# Mutating a minibinder against a Bacteroidales site-specific integrase

The target is a site-specific integrase from Bacteroidales, possibly a single domain of it: MNTCTKVFLRKRPYAGGKLSLYLDYYPAIRNPHTNKMTRRETLGIVIFANPTNEMQRRFNQEMEEKAEAIRCIRYQSLINEQFGFLDKTKQKQDFIAYFAKKAKSKYDKWMSVYLHFKNFTGGQCTFGDVTVSLCEDFRDYLLIAHSLRHPEKKIPLSANSAAGYWSTFRCLLKMAYKAILS

The starting binder is: GKKEKEKEEKKFKKEALKAIEIVESLFEAGDVELARGFRFLMAYLYLMVEDEKVKEALKELSKR

Predicted complex (target, then binder):
């Protein structure tokens, strides 16, 4: 089964005219402490089923906001276990610096691709900026780019060079993705 | 060889279809920020998958 577990916030009857908030996991997850499959997690949050004044309504709103935050945290944790999800902090990390570091540890072709990418982006690119559109635009850029060896001569990249640079860029994304997962 | 390349393509296609399903589900649930956290993964899968319908789906979702 390749389906990622989803996390729903639900309410059930509780004593005294109240509702208990819980998370409903679909499909069920394995509880690491009990080693049993768990479908529901009680949050220990109880709200008024029929609030009768503004204080009770405000309390419910605050508690539901807390419960939603927990749901999001649990869902992100499950997604991170299965996929290379980027949180906001990772999205802001400097992809140009990452590329530069990898190019310096490799041979001349990697440095050439790095320099082309740096020129293409204007020297600023975060991991969150690396989208399908950016990748397509970089491929198109390489198809019309000039060799960096003798810039005054404006020599176009050969088809073989452009293809090789593109292959190197694909390899970089593979390495970056694996690094994000670790 | 050719056999190893076909296995790798099937693997990337399977991963891409799963990512598409998750991202679509996140958008439908209103979890837009969580869905957008997949843009790097979708870009990587877009480069690896050869199936044009799958590539187009990744591209469209990446724009949202």
């Amino acid at each position: 089964m390749n389906t990622c577990t989803k996390v729903f916030l639900r309410k059930r009857p509780y004593a005294g005219g109240k509702l208990s908030l819980y998370l409903d996991y679909y499909p069920a997850i394995r509880n690491p402490h009990t080693n049993k499959m768990t479908r529901r997690e009680t949050l220990g949050i109880v709200i008024f089923a029929n609030p009768t004044n503004e204080m009770q309504r405000r309390f419910n709103q605050e508690m539901e906001e807390k419960a939603e935050a927990i749901r999001c945290i649990r869902y992100q944790s499950l997604i991170n276990e299965q996929f290379g999800f980027l949180d906001k902090t990772k999205q802001k990390q400097d992809f140009i610096a990452y590329f530069a570091k990898k190019a310096k540890s490799k041979y001349d072709k990697w440095m050439s691709v790095y320099l082309h990418f740096k020129n293409f982006t204007g020297g600023q690119c975060t991991f969150g900026d690396v989208t399908v559109s950016l990748c397509e635009d970089f491929r198109d850029y390489l198809l019309i780019a000039h060799s960096l060896r003798h810039p005054e001569k404006k020599i176009p990249l050969s088809a073989n060079s452009a293809a090789g640079y593109w292959s190197t860029f694909r390899c970089l994304l593979k390495m970056a993705y694996k690094a994000i997962l670790s | 060889g050719k056999k190893e390349k076909e296995k790798e393509e099937k693997k990337f296609k399977k991963e891409a279809l799963k990512a598409i399903e998750i991202v679509e589900s996140l958008f439908e649930a209103g979890d837009v920020e969580l869905a957008r956290g997949f843009r790097f993964l979708m870009a990587y899968l877009y480069l690896m998958v050869e199936d044009e319908k799958v590539k187009e789906a990744l591209k469209e979702l990446s724009k949202r």

Every structure and every change in binding here is a prediction, not a measurement.

1. Q: True or false: relative to the starting binder, our incumbent, Y46R is predicted to favor binding. A: False; it strongly disfavors it. On binder helix 2, Y46 rests against target V132 and hydrogen-bonds to target E136. Arginine could in principle pair with that glutamate, yet the variant cannot be placed reliably, suggesting that the ring's packing matters.

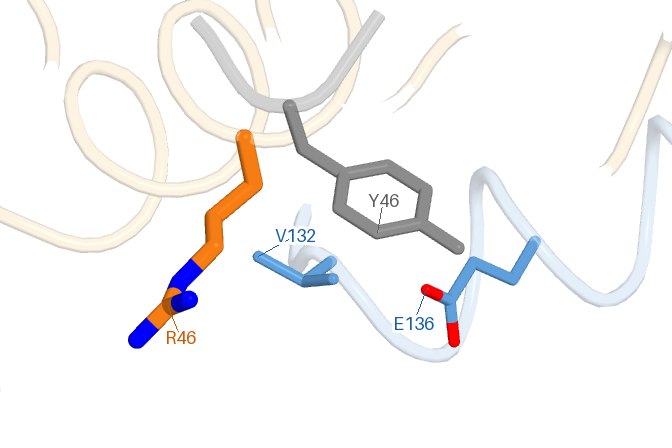
Y46R beside target V132 and E136, with the old side chain gray, the new one orange and target residues blue. Throughout, dashed lines are the polar contacts of just the one model drawn; the text follows the consensus of the predictions, so the two can differ.

2. Q: Does K59E+S62V strengthen predicted binding? A: No, it gets much weaker. Both original residues sit on helix 3 against target V132, and binder K59 forms a salt bridge with target E136. No dependable pose emerges for the variant. Repulsion between glutamates is a plausible cause, but this step isolates neither mutation.

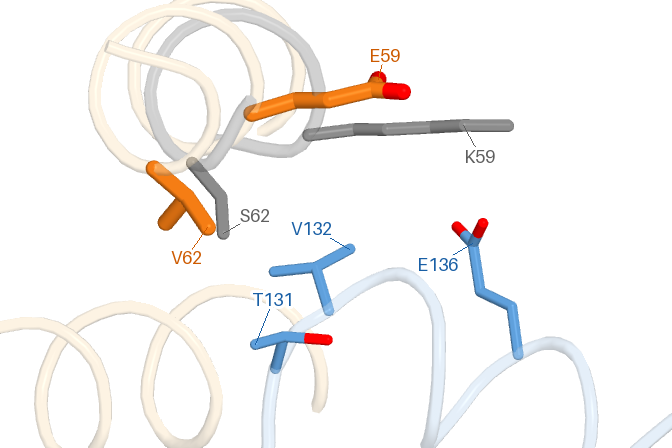
K59E+S62V with target T131, V132 and E136.

3. Q: In modelled binding, is A43L an improvement or a regression over the incumbent? A: A large regression. On helix 2, A43 nestles against target T131 and V132. Leucine reaches target V130, C135 and L173, while binder F40 loses touch with L173. The added bulk probably disturbs neighboring packing.

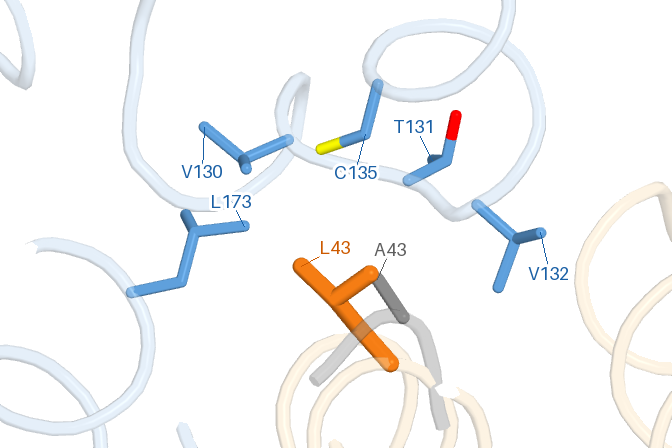
A43L among target V130, T131, V132, C135 and L173.

4. Q: True or false: I22E+L34E is expected to favor binding. A: False; binding is about the same, so the incumbent stays. On helix 1, position 22 keeps target F83, trades C4 for T5 and I79, and hydrogen-bonds to Y75. On helix 2, position 34 exchanges target Q76 and F85 for Y75. The new polar contact may offset lost hydrophobic packing.

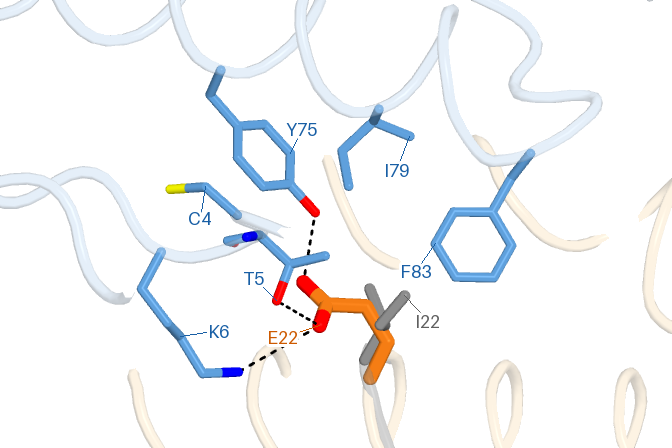
I22E near target C4, T5, Y75, I79 and F83.

5. Q: Does L34F+A43D strengthen computed binding? A: No, it weakens sharply. Binder F34 keeps target Q76 and swaps F85 for I79 and L86, while binder D43 adds a hydrogen bond to target V132's backbone. However, the binder shifts, and its G37 loses a backbone hydrogen bond to target L86. Crowding a charge into position 43 may be costly, though either mutation could be responsible.

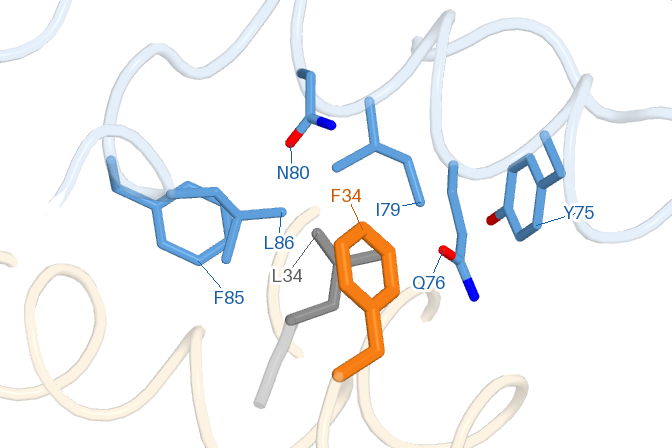
L34F near target Q76, I79, F85 and L86.

6. Q: Is L26K+D31S a predicted improvement or regression? A: A large regression. L26, on helix 1, lies against target Y75 and I79. D31, in a binder loop, forms a salt bridge with target R71, though it is also near the like-charged E68. Neither replacement holds a steady contact, so lost packing and lost charge pairing may both contribute.

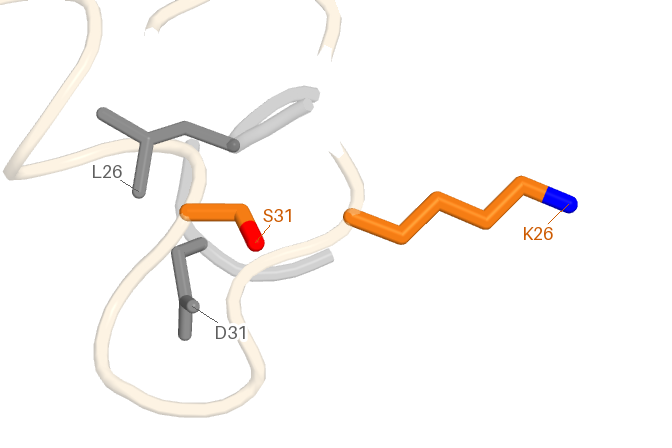
L26K+D31S, with the old binder overlaid on the new pose and no target residue near enough to draw.

7. Q: True or false: F40W+L47I is predicted to favor binding. A: False; little changes, and the incumbent stays. Both sit on helix 2. Tryptophan keeps most of phenylalanine's hydrophobic partners, dropping target L86 and I180 but hydrogen-bonding to F127's backbone. Isoleucine retains target C135, W166, R170 and L173, loses F169, and adds a backbone hydrogen bond to R170. Similar chemistry appears to preserve the fit.

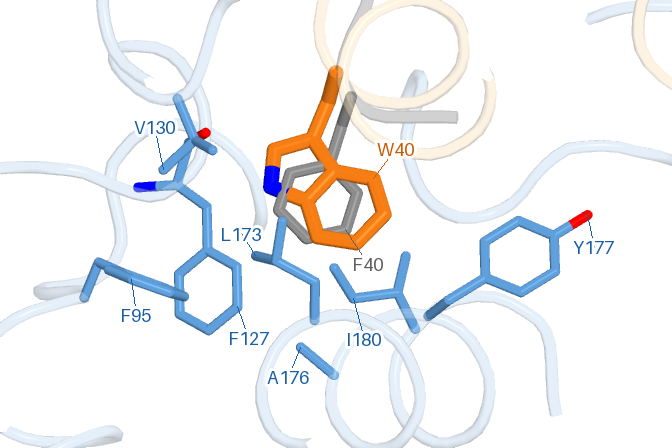
F40W among target F127, V130, L173, A176, Y177 and I180.

8. Q: Does K18R+L47F strengthen modelled binding? A: No, it gets weaker. On helix 1, position 18 trades target N2 and T3 for T5 and a hydrogen bond to Q82. Position 47 gains target E136 but loses F169, R170 and L173, and binder G37's backbone bond disappears. The ring may fit poorly where leucine sits, although its effect is not isolated.

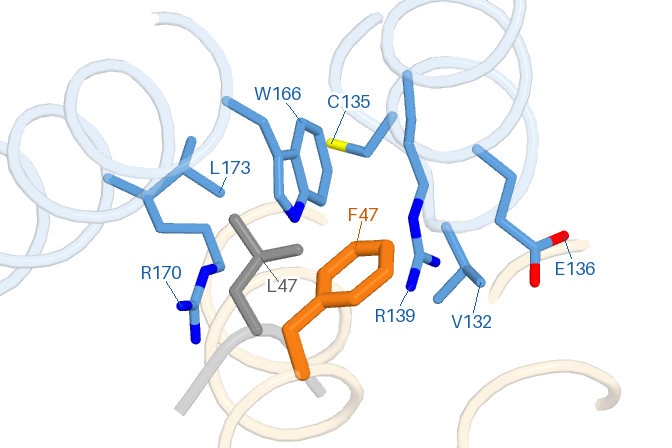
L47F with target C135, E136, W166, R170 and L173.

9. Q: In computed binding, is A43Y an improvement or a regression? A: A severe regression. A large ring replaces the methyl group beside target T131 and V132, and no trustworthy pose results. Taken with A43L, this suggests that there is little spare room here.

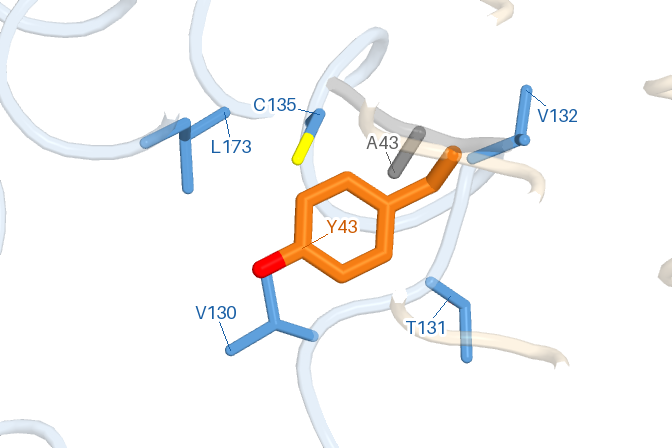
A43Y with target V130, T131, V132, C135 and L173.

10. Q: True or false: L47K is expected to favor binding. A: False; it heavily disfavors it. Leucine occupies a largely hydrophobic site formed by target C135, W166, F169, R170 and L173. The variant's placement is uncertain, but burying a positive charge beside that arginine is probably unfavorable.

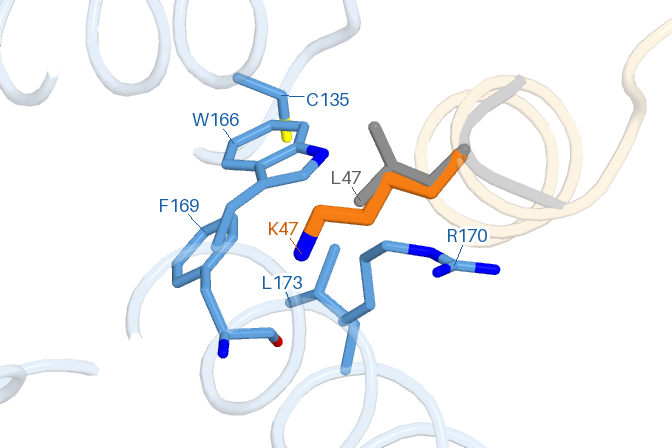
L47K overlaid on the earlier design's pose, with target C135, W166, F169, R170 and L173.

11. Q: Does E8Q+L26E strengthen predicted binding? A: No, it stays about level, and the incumbent remains. On helix 1, E8 only grazes target K174, and glutamine finds no lasting partner. Position 26 trades packing against target Y75 and I79 for a salt bridge to K6 and a hydrogen bond to Y75. Unlike lysine in step 6, glutamate finds partners that seem to compensate.

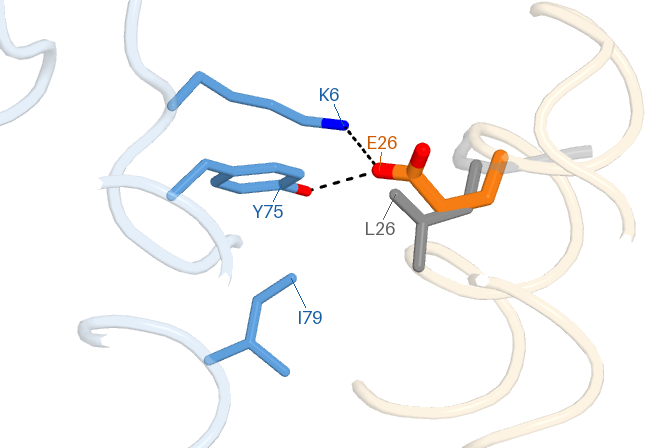
L26E beside target K6, Y75 and I79.

12. Q: Is A19L+A43G a modelled improvement or regression? A: A large regression. A19, on helix 1, just brushes target F83, while binder A43 meets target T131 and V132. The variant has no reliable pose to interpret. Glycine removes the packing methyl group and may loosen helix 2, but the leucine could also be at fault.

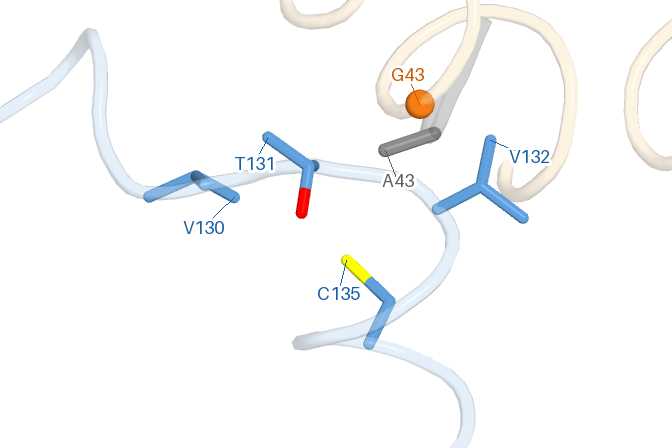
A43G beside target V130, T131, V132 and C135.

13. Q: True or false: K18V+S62Y is computed to favor binding. A: False; it greatly disfavors it. Binder V18 keeps target T3 and F83 but loses N2. Binder Y62 gives up serine's contact with target V132 and finds no stable substitute. Tyrosine may be too large there, though the two effects cannot be separated.

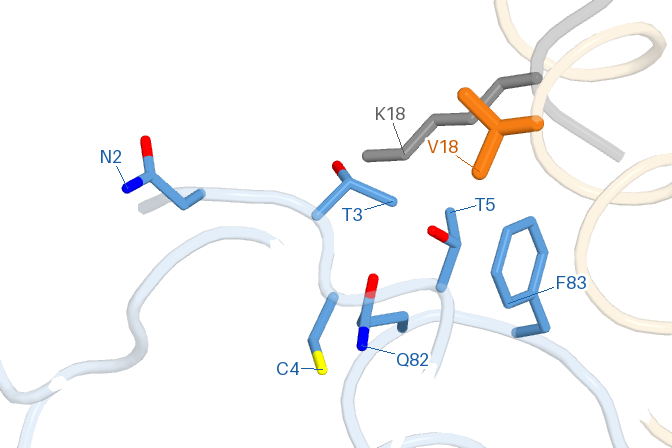
K18V near target N2, T3 and F83.

14. Q: Does S62D strengthen predicted binding? A: Yes, and this variant becomes the incumbent. Aspartate preserves the helix 3 contact with target V132 and adds a hydrogen bond to its backbone. A short carboxylate is well suited to accepting bonds from backbone amides. That plausibly outweighs the packing lost elsewhere, at binder K18, L26 and E33.

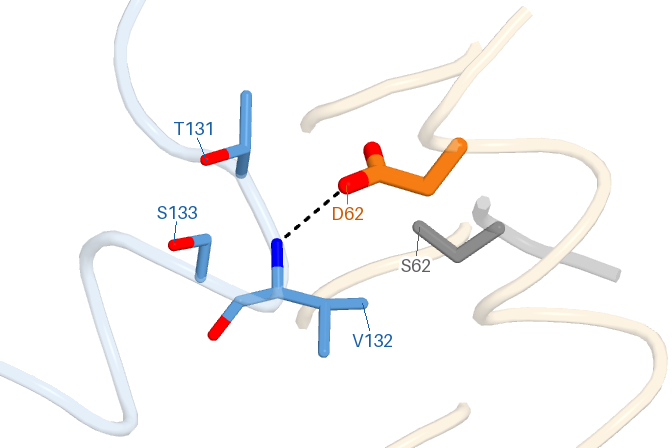
S62D beside target T131, V132 and S133.

15. Q: In expected binding, is L47Y an improvement or a regression over the new incumbent? A: A large regression. Tyrosine keeps target C135 and W166 and makes backbone-mediated hydrogen bonds with E136 and R170, but loses leucine's packing against R170 and L173. Binder Y46 also loses its packing against target E136. As in step 8, an aromatic ring seems a poor shape here.

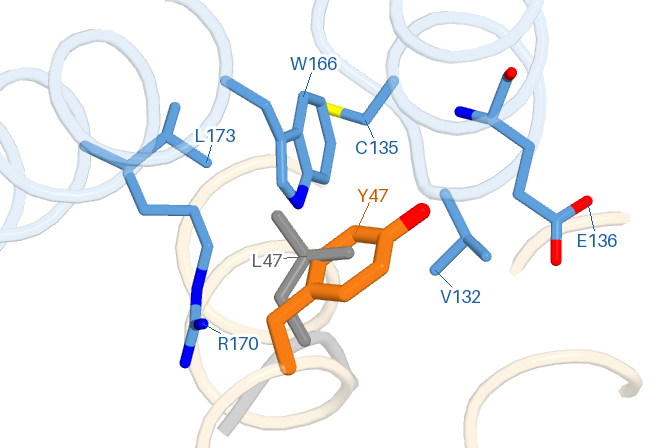
L47Y among target C135, E136, W166, R170 and L173.

16. Q: True or false: L41A+L47V is predicted to favor binding. A: True; both join S62D in the incumbent. On helix 2, A41 keeps target Y177 and adds G84. Binder V47 retains target C135, W166, R170 and L173 and gains a backbone hydrogen bond to R170. Binder L26 and E33 regain their lost packing. Smaller side chains may let the helix settle better, but neither mutation can take the credit alone.

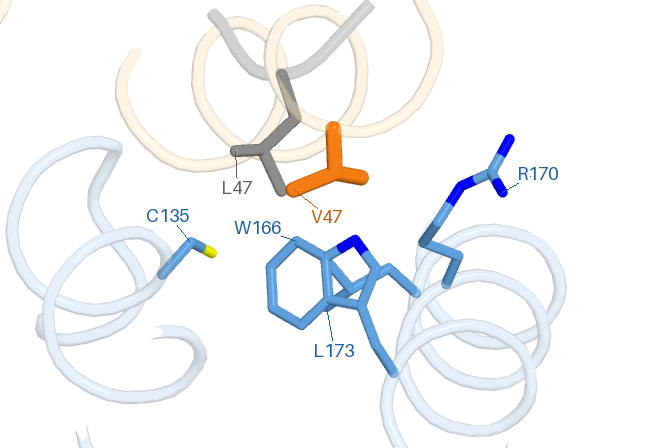
L47V among target C135, W166, R170 and L173.

17. Q: Does A19I strengthen modelled binding? A: No, it is about the same, so the incumbent stays. Isoleucine reaches from helix 1 to target F83, where alanine has no steady contact, and binder E21 gains a salt bridge to target K6. Losses elsewhere, including binder G37's backbone bond to target L86, may cancel these gains.

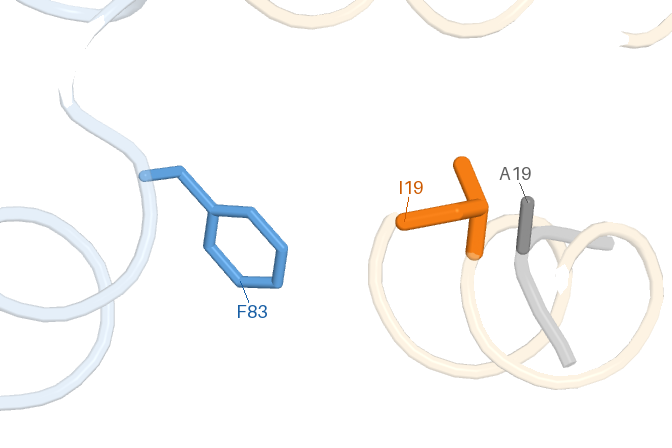
A19I beside target F83.

The best design overall carries L41A+L47V+S62D and is predicted to bind better than the start, with a confidently modelled interface: GKKEKEKEEKKFKKEALKAIEIVESLFEAGDVELARGFRFAMAYLYVMVEDEKVKEALKELDKR

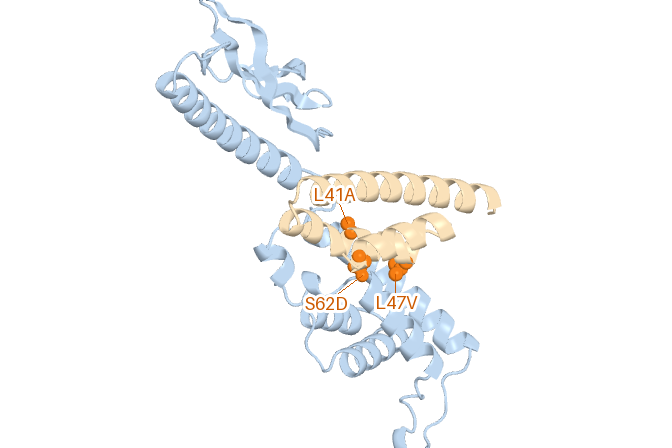
The final complex, with the target pale blue, the binder pale orange and the mutated side chains as orange spheres.

What does this target want? The predictions favor an interface carried by a largely hydrophobic binder helix 2. Its aromatic F40 fills the patch around target F127, L173 and Y177, with binder Y44 alongside. Binder G37 bonds to target L86's backbone, and binder Y46 engages target V132 and E136. Position 43 does best as alanine, and position 47 as a branched aliphatic residue, with valine favored when paired with alanine at 41.

On helix 3, the predictions favor keeping K59 opposite target E136 and placing aspartate at 62, where it hydrogen-bonds to the backbone of target V132 and S133. Binder positions 22, 26 and 34 appear more forgiving, accepting glutamate in the combinations tried.

They disfavor bulk at binder position 43, lysine or aromatic rings at 47, and arginine at 46. With less certainty, since these mutations come in pairs, they also warn against glycine or aspartate at 43, charge reversal at 59, valine or tyrosine at 62, and removing the contacts at 26 and 31 together.